# Reshaping a helical minibinder against GrpE

The surface covered by this binder lies along neighbouring helices of GrpE, a bacterial nucleotide exchange factor for the chaperone DnaK. It is a largely nonpolar strip with charged residues around its margins, and the 69-residue minibinder lays two helices against it.

Target sequence: MRKAAERMDASMPNDGGEPVEGDDVKGLRRALEEQQQQNLRLLADFDNLRRRVSRENESSRGEARRATLLPILGVLDTLERALAAGSTDPDFYEGVAATHRLFLTALREAGAMPVETVGQPFDPKLHEAIGTVPSDEVEPGTVAREVRRGWRLEDGLLRPAQVVVAKDEEPARPWR

Starting binder sequence: MDDELLKIIIKMYKAGKPLQKLIDKEIEKRKDEDDDDDDDDGDDEIDILKEMFKQAKSLQKKFEKLLKA

Predicted complex (target, then binder):
């Protein structure tokens, strides 16, 4: 049991310690300084690890949110196609319409907002042009029609809107 | 997953079974109409219904995995 006493078993700091740096005191001072430097390095490493884990958690939550929301947009598209095709069954139509309203509300509560389209200037950051249409009633470069709804979050685009853009009306010529 | 997103997923999950039942009922209604032999104009609506059912079912499975995590 006394091996620990020979190895610095002084629970009393500074007992018999001399202010003059003898060999024993100098060795203890250097060991203390090395321990303090190790503690400082460990604290810095722990802070760096903590910050890295926090950044990874934020990025992972953003990716998970997008991965959850994107498939919902596909279901929403099919609901919208079904409503546009119409139905002779009013119970089916109303059930689809109610589900559509529920999904729209849920998307907005999750922070998703529809991209503005018809009547807006074409913006390649928000819109994907899938065609053009001649028009002399609206300015060229204005979105004339929405084909697929686009969606965005506060931190970026979920998916662009697919739109048809107005262009200058060319001189008349026969269609092929 | 945070609590607000979880509440949103639960709400959409609860709508999934009613939607699938509604689609199935409409598909079966159109199967009965096929016995009439003049049903060439219903193919586009049936294709829409089948796609809607496939996507709703796939989404339901994804929600089940998220809710178990």
């Amino acid at each position: 049991m006394r091996k620990a006493a020979e190895r610095m078993d002084a629970s009393m700091p500074n007992d018999g310690g001399e202010p003059v740096e003898g060999d024993d005191v100098k060795g203890l001072r250097r060991a203390l300084e090395e321990q303090q430097q190790q503690n400082l390095r460990l604290l810095a490493d722990f802070d760096n690890l903590r910050r890295r884990v926090s950044r990874e958690n934020e990025s992972s939550r953003g990716e998970a949110r997008r991965a959850t929301l994107l498939p919902i947009l596909g279901v929403l598209d099919t609901l919208e196609r079904a409503l546009a095709a119409g139905s002779t069954d009013p119970d089916f139509y109303e059930g689809v319409a109610a589900t559509h309203r529920l999904f729209l509300t849920a998307l907005r509560e999750a922070g998703a907002m529809p991209v503005e389209t018809v009547g807006q200037p074409f913006d390649p950051k928000l819109h994907e042009a899938i065609g053009t249409v001649p028009s002399d009633e609206v300015e060229p470069g204005t979105v004339a029609r929405e084909v697929r709804r686009g969606w965005r979050l506060e931190d970026g685009l979920l998916r662009p809107a697919q739109v048809v853009v107005a262009k200058d009306e060319e001189p008349a010529r026969p269609w092929r | 997953m945070d609590d607000e997103l979880l509440k949103i997923i639960i709400k959409m999950y609860k709508a999934g079974k009613p939607l699938q039942k509604l689609i199935d009922k409409e598909i079966e209604k159109r199967k009965d109409e096929d016995d009439d032999d003049d049903d060439d104009d219903g193919d586009d609506e049936i294709d829409i219904l089948k796609e809607m059912f496939k996507q709703a079912k796939s989404l339901q499975k994804k929600f089940e995995k998220l809710l178990k995590a």

Nothing was measured here: all structures and outcomes are computed predictions. Each variant was built from the best design so far and compared with it, and replacements always refer to the binder.

## 1. E26R

Glu26, on the binder's first helix, rested against the target's Phe92 and lay near the similarly charged Asp89. The replacement was predicted to improve binding. Arginine touched both target residues, probably keeping a nonpolar contact through its long stem while relieving the repulsion. E26R was carried forward.

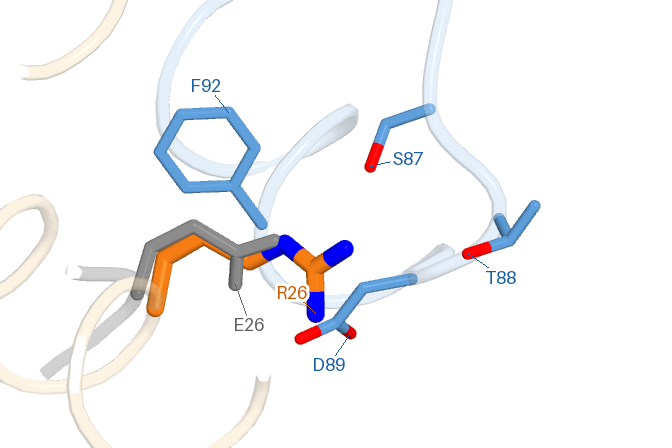
E26R near the target's Asp89 and Phe92, with the old side chain gray, the new one orange and target residues blue. Only one of the repeated predictions is pictured each time, with dashes for its possible hydrogen bonds; only those that persist from model to model count as bonds in the text.

## 2. M52W

Met52, on the second helix, nestled among the target's Thr78, Ala82, Phe92 and Val96. With tryptophan, the design ranked far lower and could not be placed reliably. The rigid double ring may be too bulky for a space that flexible methionine could follow.

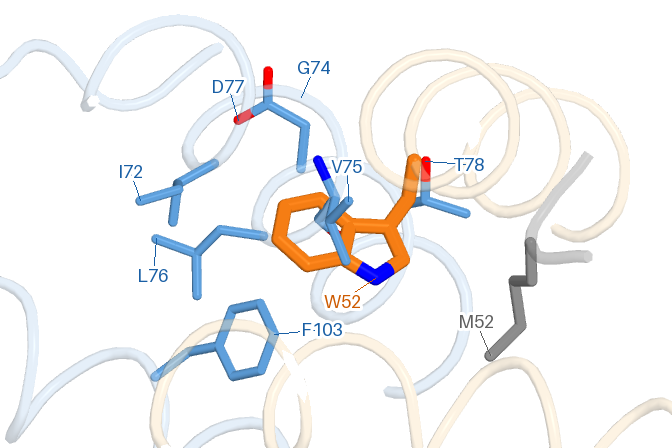
M52W overlaid on the earlier pose, near the target's Val75, Thr78 and Phe103.

## 3. Q55G

The binder's Gln55 leaned on the target's Val75. Glycine was predicted to weaken binding. It only grazed Val75, and the binder shifted, its Leu5 leaving the target's Thr68. Removing the side chain likely cost both packing and helix stability.

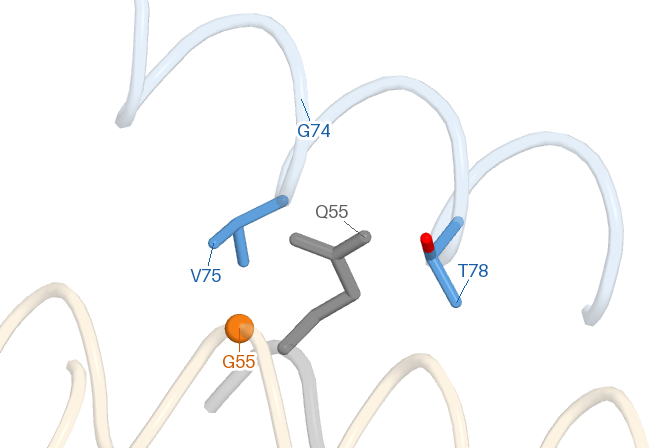
Q55G beside the target's Gly74, Val75 and Thr78.

## 4. M12R

Met12, on the first helix, met the target's Ile72, Ala106 and Leu107. Arginine was predicted to impair binding severely, and no dependable complex emerged. Burying a charge in such nonpolar surroundings is a likely cause.

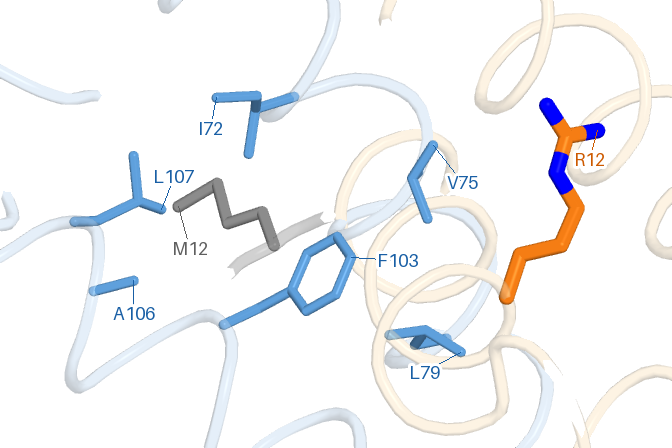
M12R superimposed on the earlier pose, among the target's Ile72, Phe103, Ala106 and Leu107.

## 5. L22S

The binder's Leu22 covered the target's Phe92, Gly95 and Val96. The serine variant ranked much lower, with its placement uncertain. Glycine leaves a hollow on a helix surface, which leucine can fill and a small polar side chain presumably cannot.

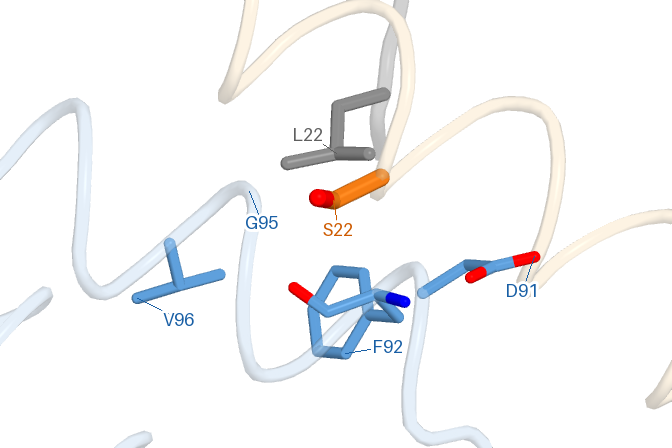
L22S laid onto the earlier pose, facing the target's Phe92, Gly95 and Val96.

## 6. R26M

The binder's Arg26 lay against the target's Asp89 and Phe92. Predicted binding weakened sharply with methionine, and the docking became unreliable. Methionine offers a long nonpolar chain but no charge to complement Asp89.

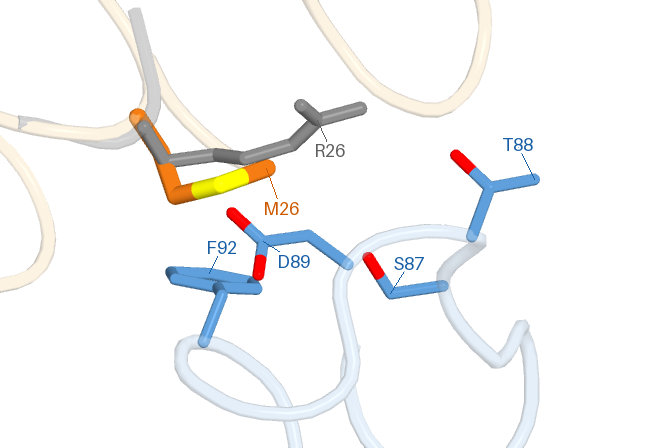
R26M overlaid on the earlier pose, near the target's Asp89 and Phe92.

## 7. R26Y

Tyrosine was next to replace Arg26 beside the target's Asp89 and Phe92. This variant also ranked far lower and lacked a trustworthy pose. A ring apparently could not substitute for arginine. Charge may be only part of the explanation, since the starting design docked with glutamate here.

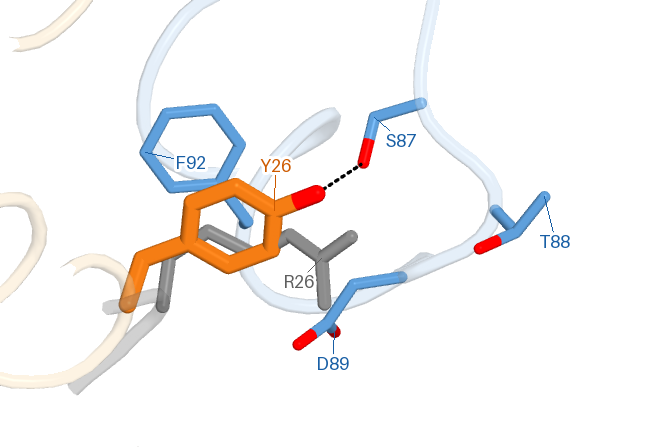
R26Y beside the target's Thr88, Asp89 and Phe92.

## 8. M12F

The binder's Met12 sat against the target's Ile72, Ala106 and Leu107. Phenylalanine was predicted to strengthen binding greatly. Its ring contacted Ile72, Phe103 and Ala106, and probably filled this nonpolar pocket more completely. Contacts also rearranged elsewhere, with the binder's Glu45 gaining a hydrogen bond to the target's Ser87 and its Leu59 leaving Phe103. M12F joined E26R in the best design so far.

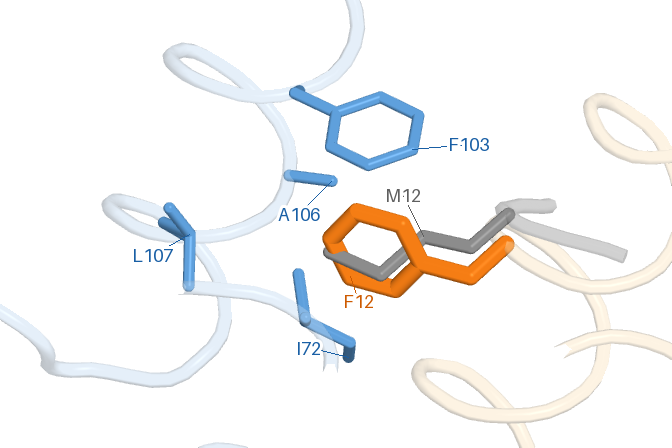
M12F among the target's Ile72, Phe103, Ala106 and Leu107.

## 9. I8E

Ile8, early in the first helix, touched the target's Ala110. Glutamate left the design ranked far lower. It still reached Ala110 but brought a negative charge close to the target's Glu109, so repulsion is a plausible cause.

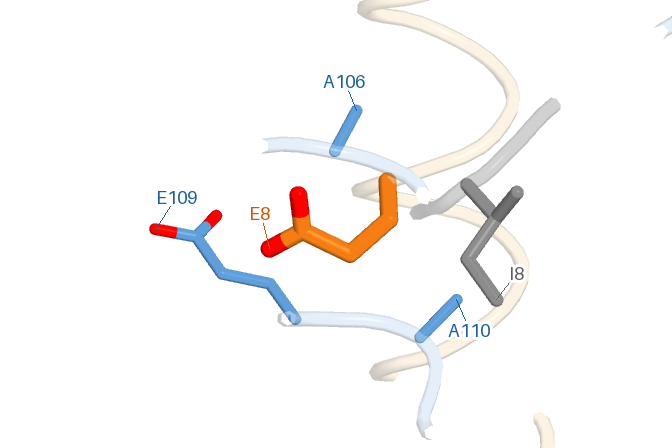
I8E near the target's Glu109 and Ala110, with the old binder laid onto the new pose.

## 10. E33W

The binder's Glu33 only brushed the target's Thr88. The replacement was predicted to impair binding substantially. Tryptophan found no consistent partner on the target, and the contacts do not explain so large a loss.

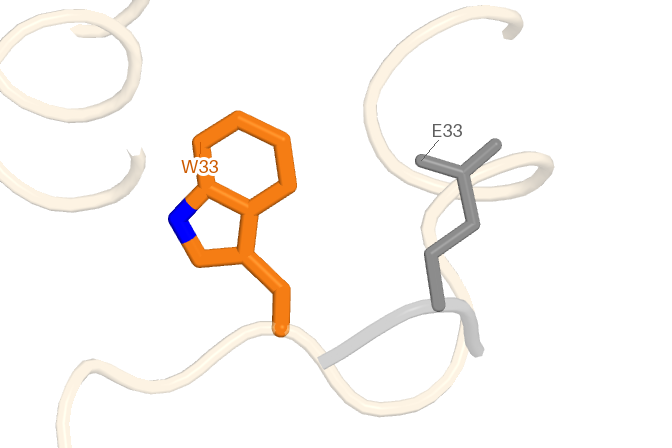
E33W with the old binder laid onto the new pose and no target residue near enough to draw.

## 11. L22S

Serine again replaced Leu22, which covered the target's Phe92, Gly95 and Val96, this time in the binder carrying Phe12. Once more, predicted binding fell steeply. Serine kept only the Phe92 contact, the binder moved, and its Gln55 lost a hydrogen bond to the target's Thr78. Phe12 apparently could not compensate for the missing leucine.

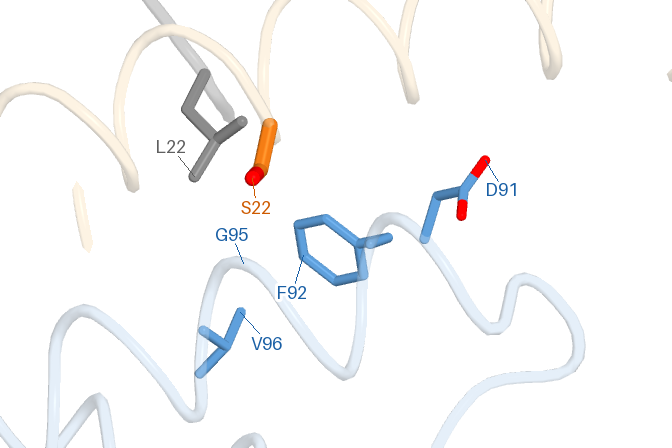
L22S opposite the target's Phe92, Gly95 and Val96, with the old binder laid onto the new pose.

## 12. K11H and R26H

The binder's Lys11 formed a salt bridge with the target's Glu109, while Arg26 touched Asp89 and Phe92. The double histidine variant ranked much lower and had no reliable docking position. Histidine is shorter and mostly uncharged at neutral pH, so both acidic sites may have lost a partner, although the two effects cannot be separated.

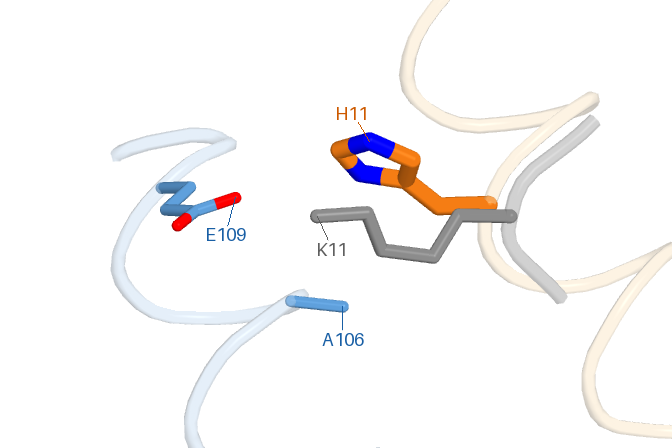
K11H beside the target's Ala106 and Glu109.

## 13. L19H and K29E

On the first helix, Leu19 contacted the target's Thr99, and Lys29 made a salt bridge with Asp89. Together, the replacements were predicted to weaken binding greatly. His19 touched the target's Leu79 and Thr99, while Glu29 faced Asp89 with a matching negative charge. The charge reversal is a plausible cause, but a polar ring against Leu79 could also have contributed.

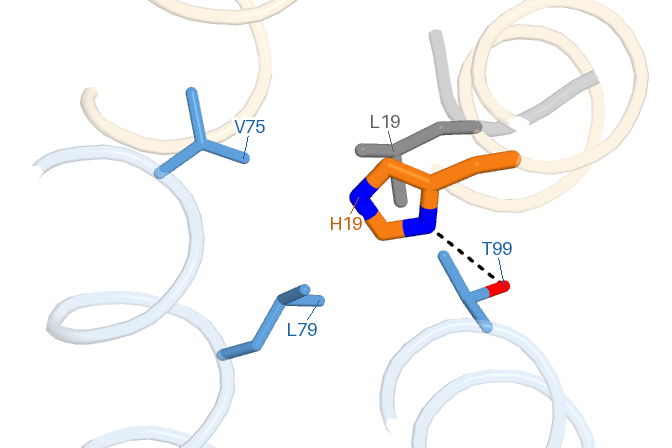
L19H near the target's Val75, Leu79 and Thr99.

## 14. M52Q

The binder's Met52 now rested on the target's Thr78 and Leu79. With glutamine, the design ranked far lower and its pose was uncertain. Glutamine is about as long as methionine but ends in a polar amide. Taken with the tryptophan result, this suggests that the site selects for both fit and nonpolar character.

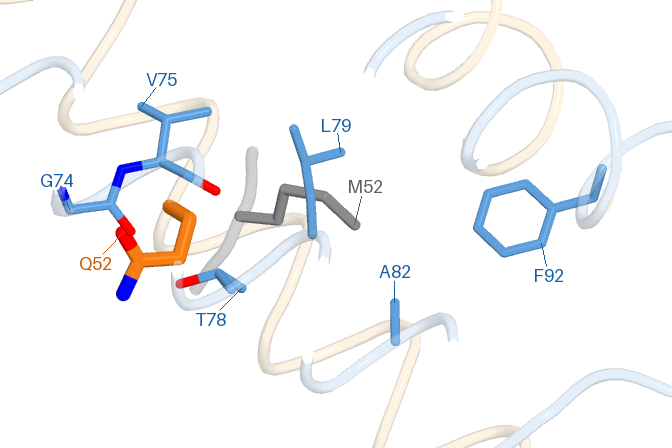
M52Q overlaid on the earlier pose, near the target's Thr78, Leu79, Ala82 and Phe92.

## 15. F12Y and A56K

The binder's Phe12 contacted the target's Ile72, Phe103 and Ala106, and Ala56 lightly touched Val75. Predicted binding was severely impaired, and no convincing complex formed. Either a hydroxyl in the pocket or a long charged chain beside Val75 could be responsible, as neither was tested alone.

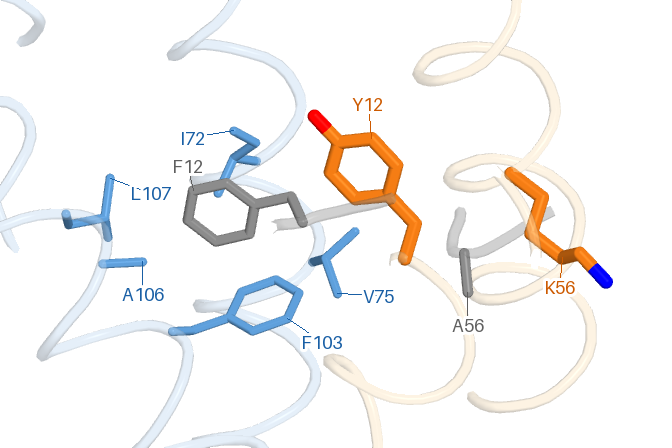
F12Y and A56K superimposed on the earlier pose, near the target's Ile72, Val75, Phe103 and Ala106.

## 16. Q55S and A56V

The binder's Gln55 touched the target's Val75 and hydrogen-bonded to Thr78, while Ala56 just reached Val75. This pair was predicted to improve binding. Ser55 kept both interactions, and Val56 still made only marginal contact. Nearby, the binder's Glu51 gained a salt bridge to the target's Arg81, and its Met52 traded Leu79 for Ala82. The second helix may have seated better, though neither replacement can be credited alone. Both were carried forward.

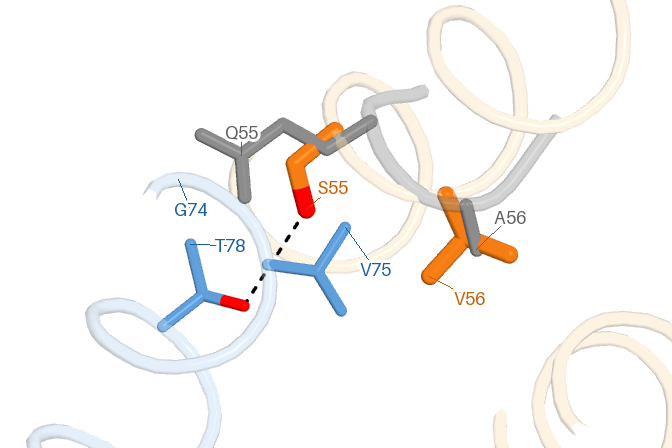
Q55S and A56V beside the target's Gly74, Val75 and Thr78.

## 17. F12I and K62I

The binder's Phe12 lay among the target's Ile72, Phe103, Ala106 and Leu107. Lys62 touched the target's Pro71 and hydrogen-bonded to the backbone of Ala67. The variant ranked far lower. Ile12 no longer reached Leu107, Ile62 contacted Pro71 and Ile72 without the hydrogen bond, and the binder shifted. Poorer pocket filling, the lost bond or both may account for the drop.

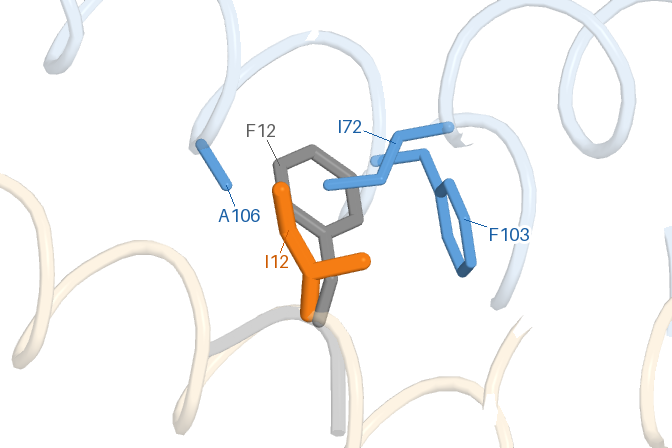
F12I near the target's Ile72, Phe103 and Ala106, with the old binder laid onto the new pose.

## The resulting design

Variant 16 was the best overall, combining M12F, E26R, Q55S and A56V. It ranked far higher than the starting design, and its interface was predicted with confidence.

Final binder sequence: MDDELLKIIIKFYKAGKPLQKLIDKRIEKRKDEDDDDDDDDGDDEIDILKEMFKSVKSLQKKFEKLLKA

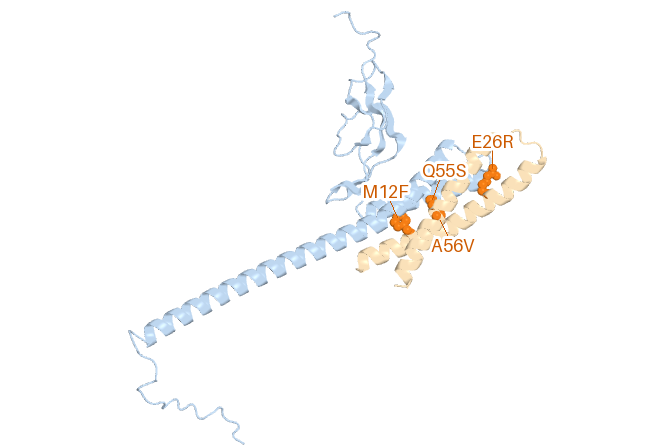
The final complex, with the target pale blue, the binder pale orange and side chains that differ from the start as orange spheres.

## What this GrpE surface wants from a binder

The predictions favor well-fitted nonpolar side chains along the centre: phenylalanine at binder position 12 in the pocket by the target's Ile72 and Phe103, leucine at 22 over Gly95 and Val96, and methionine at 52 by Thr78, Ala82 and Phe92.

At the margins, they favor long positive side chains facing the target's acids, with the binder's Arg26 and Lys29 at Asp89 and its Lys11 at Glu109. The evidence is firmest for Arg26, because the lysines were changed only in paired replacements. Along the second helix, serine at 55, hydrogen-bonded to the target's Thr78, was favored together with valine at 56.

The predictions argue against charge in the pocket at binder position 12, a small polar residue at 22, a bulky or polar one at 52, glycine at 55, tryptophan at 33, and negative charges beside the target's Asp89 or Glu109.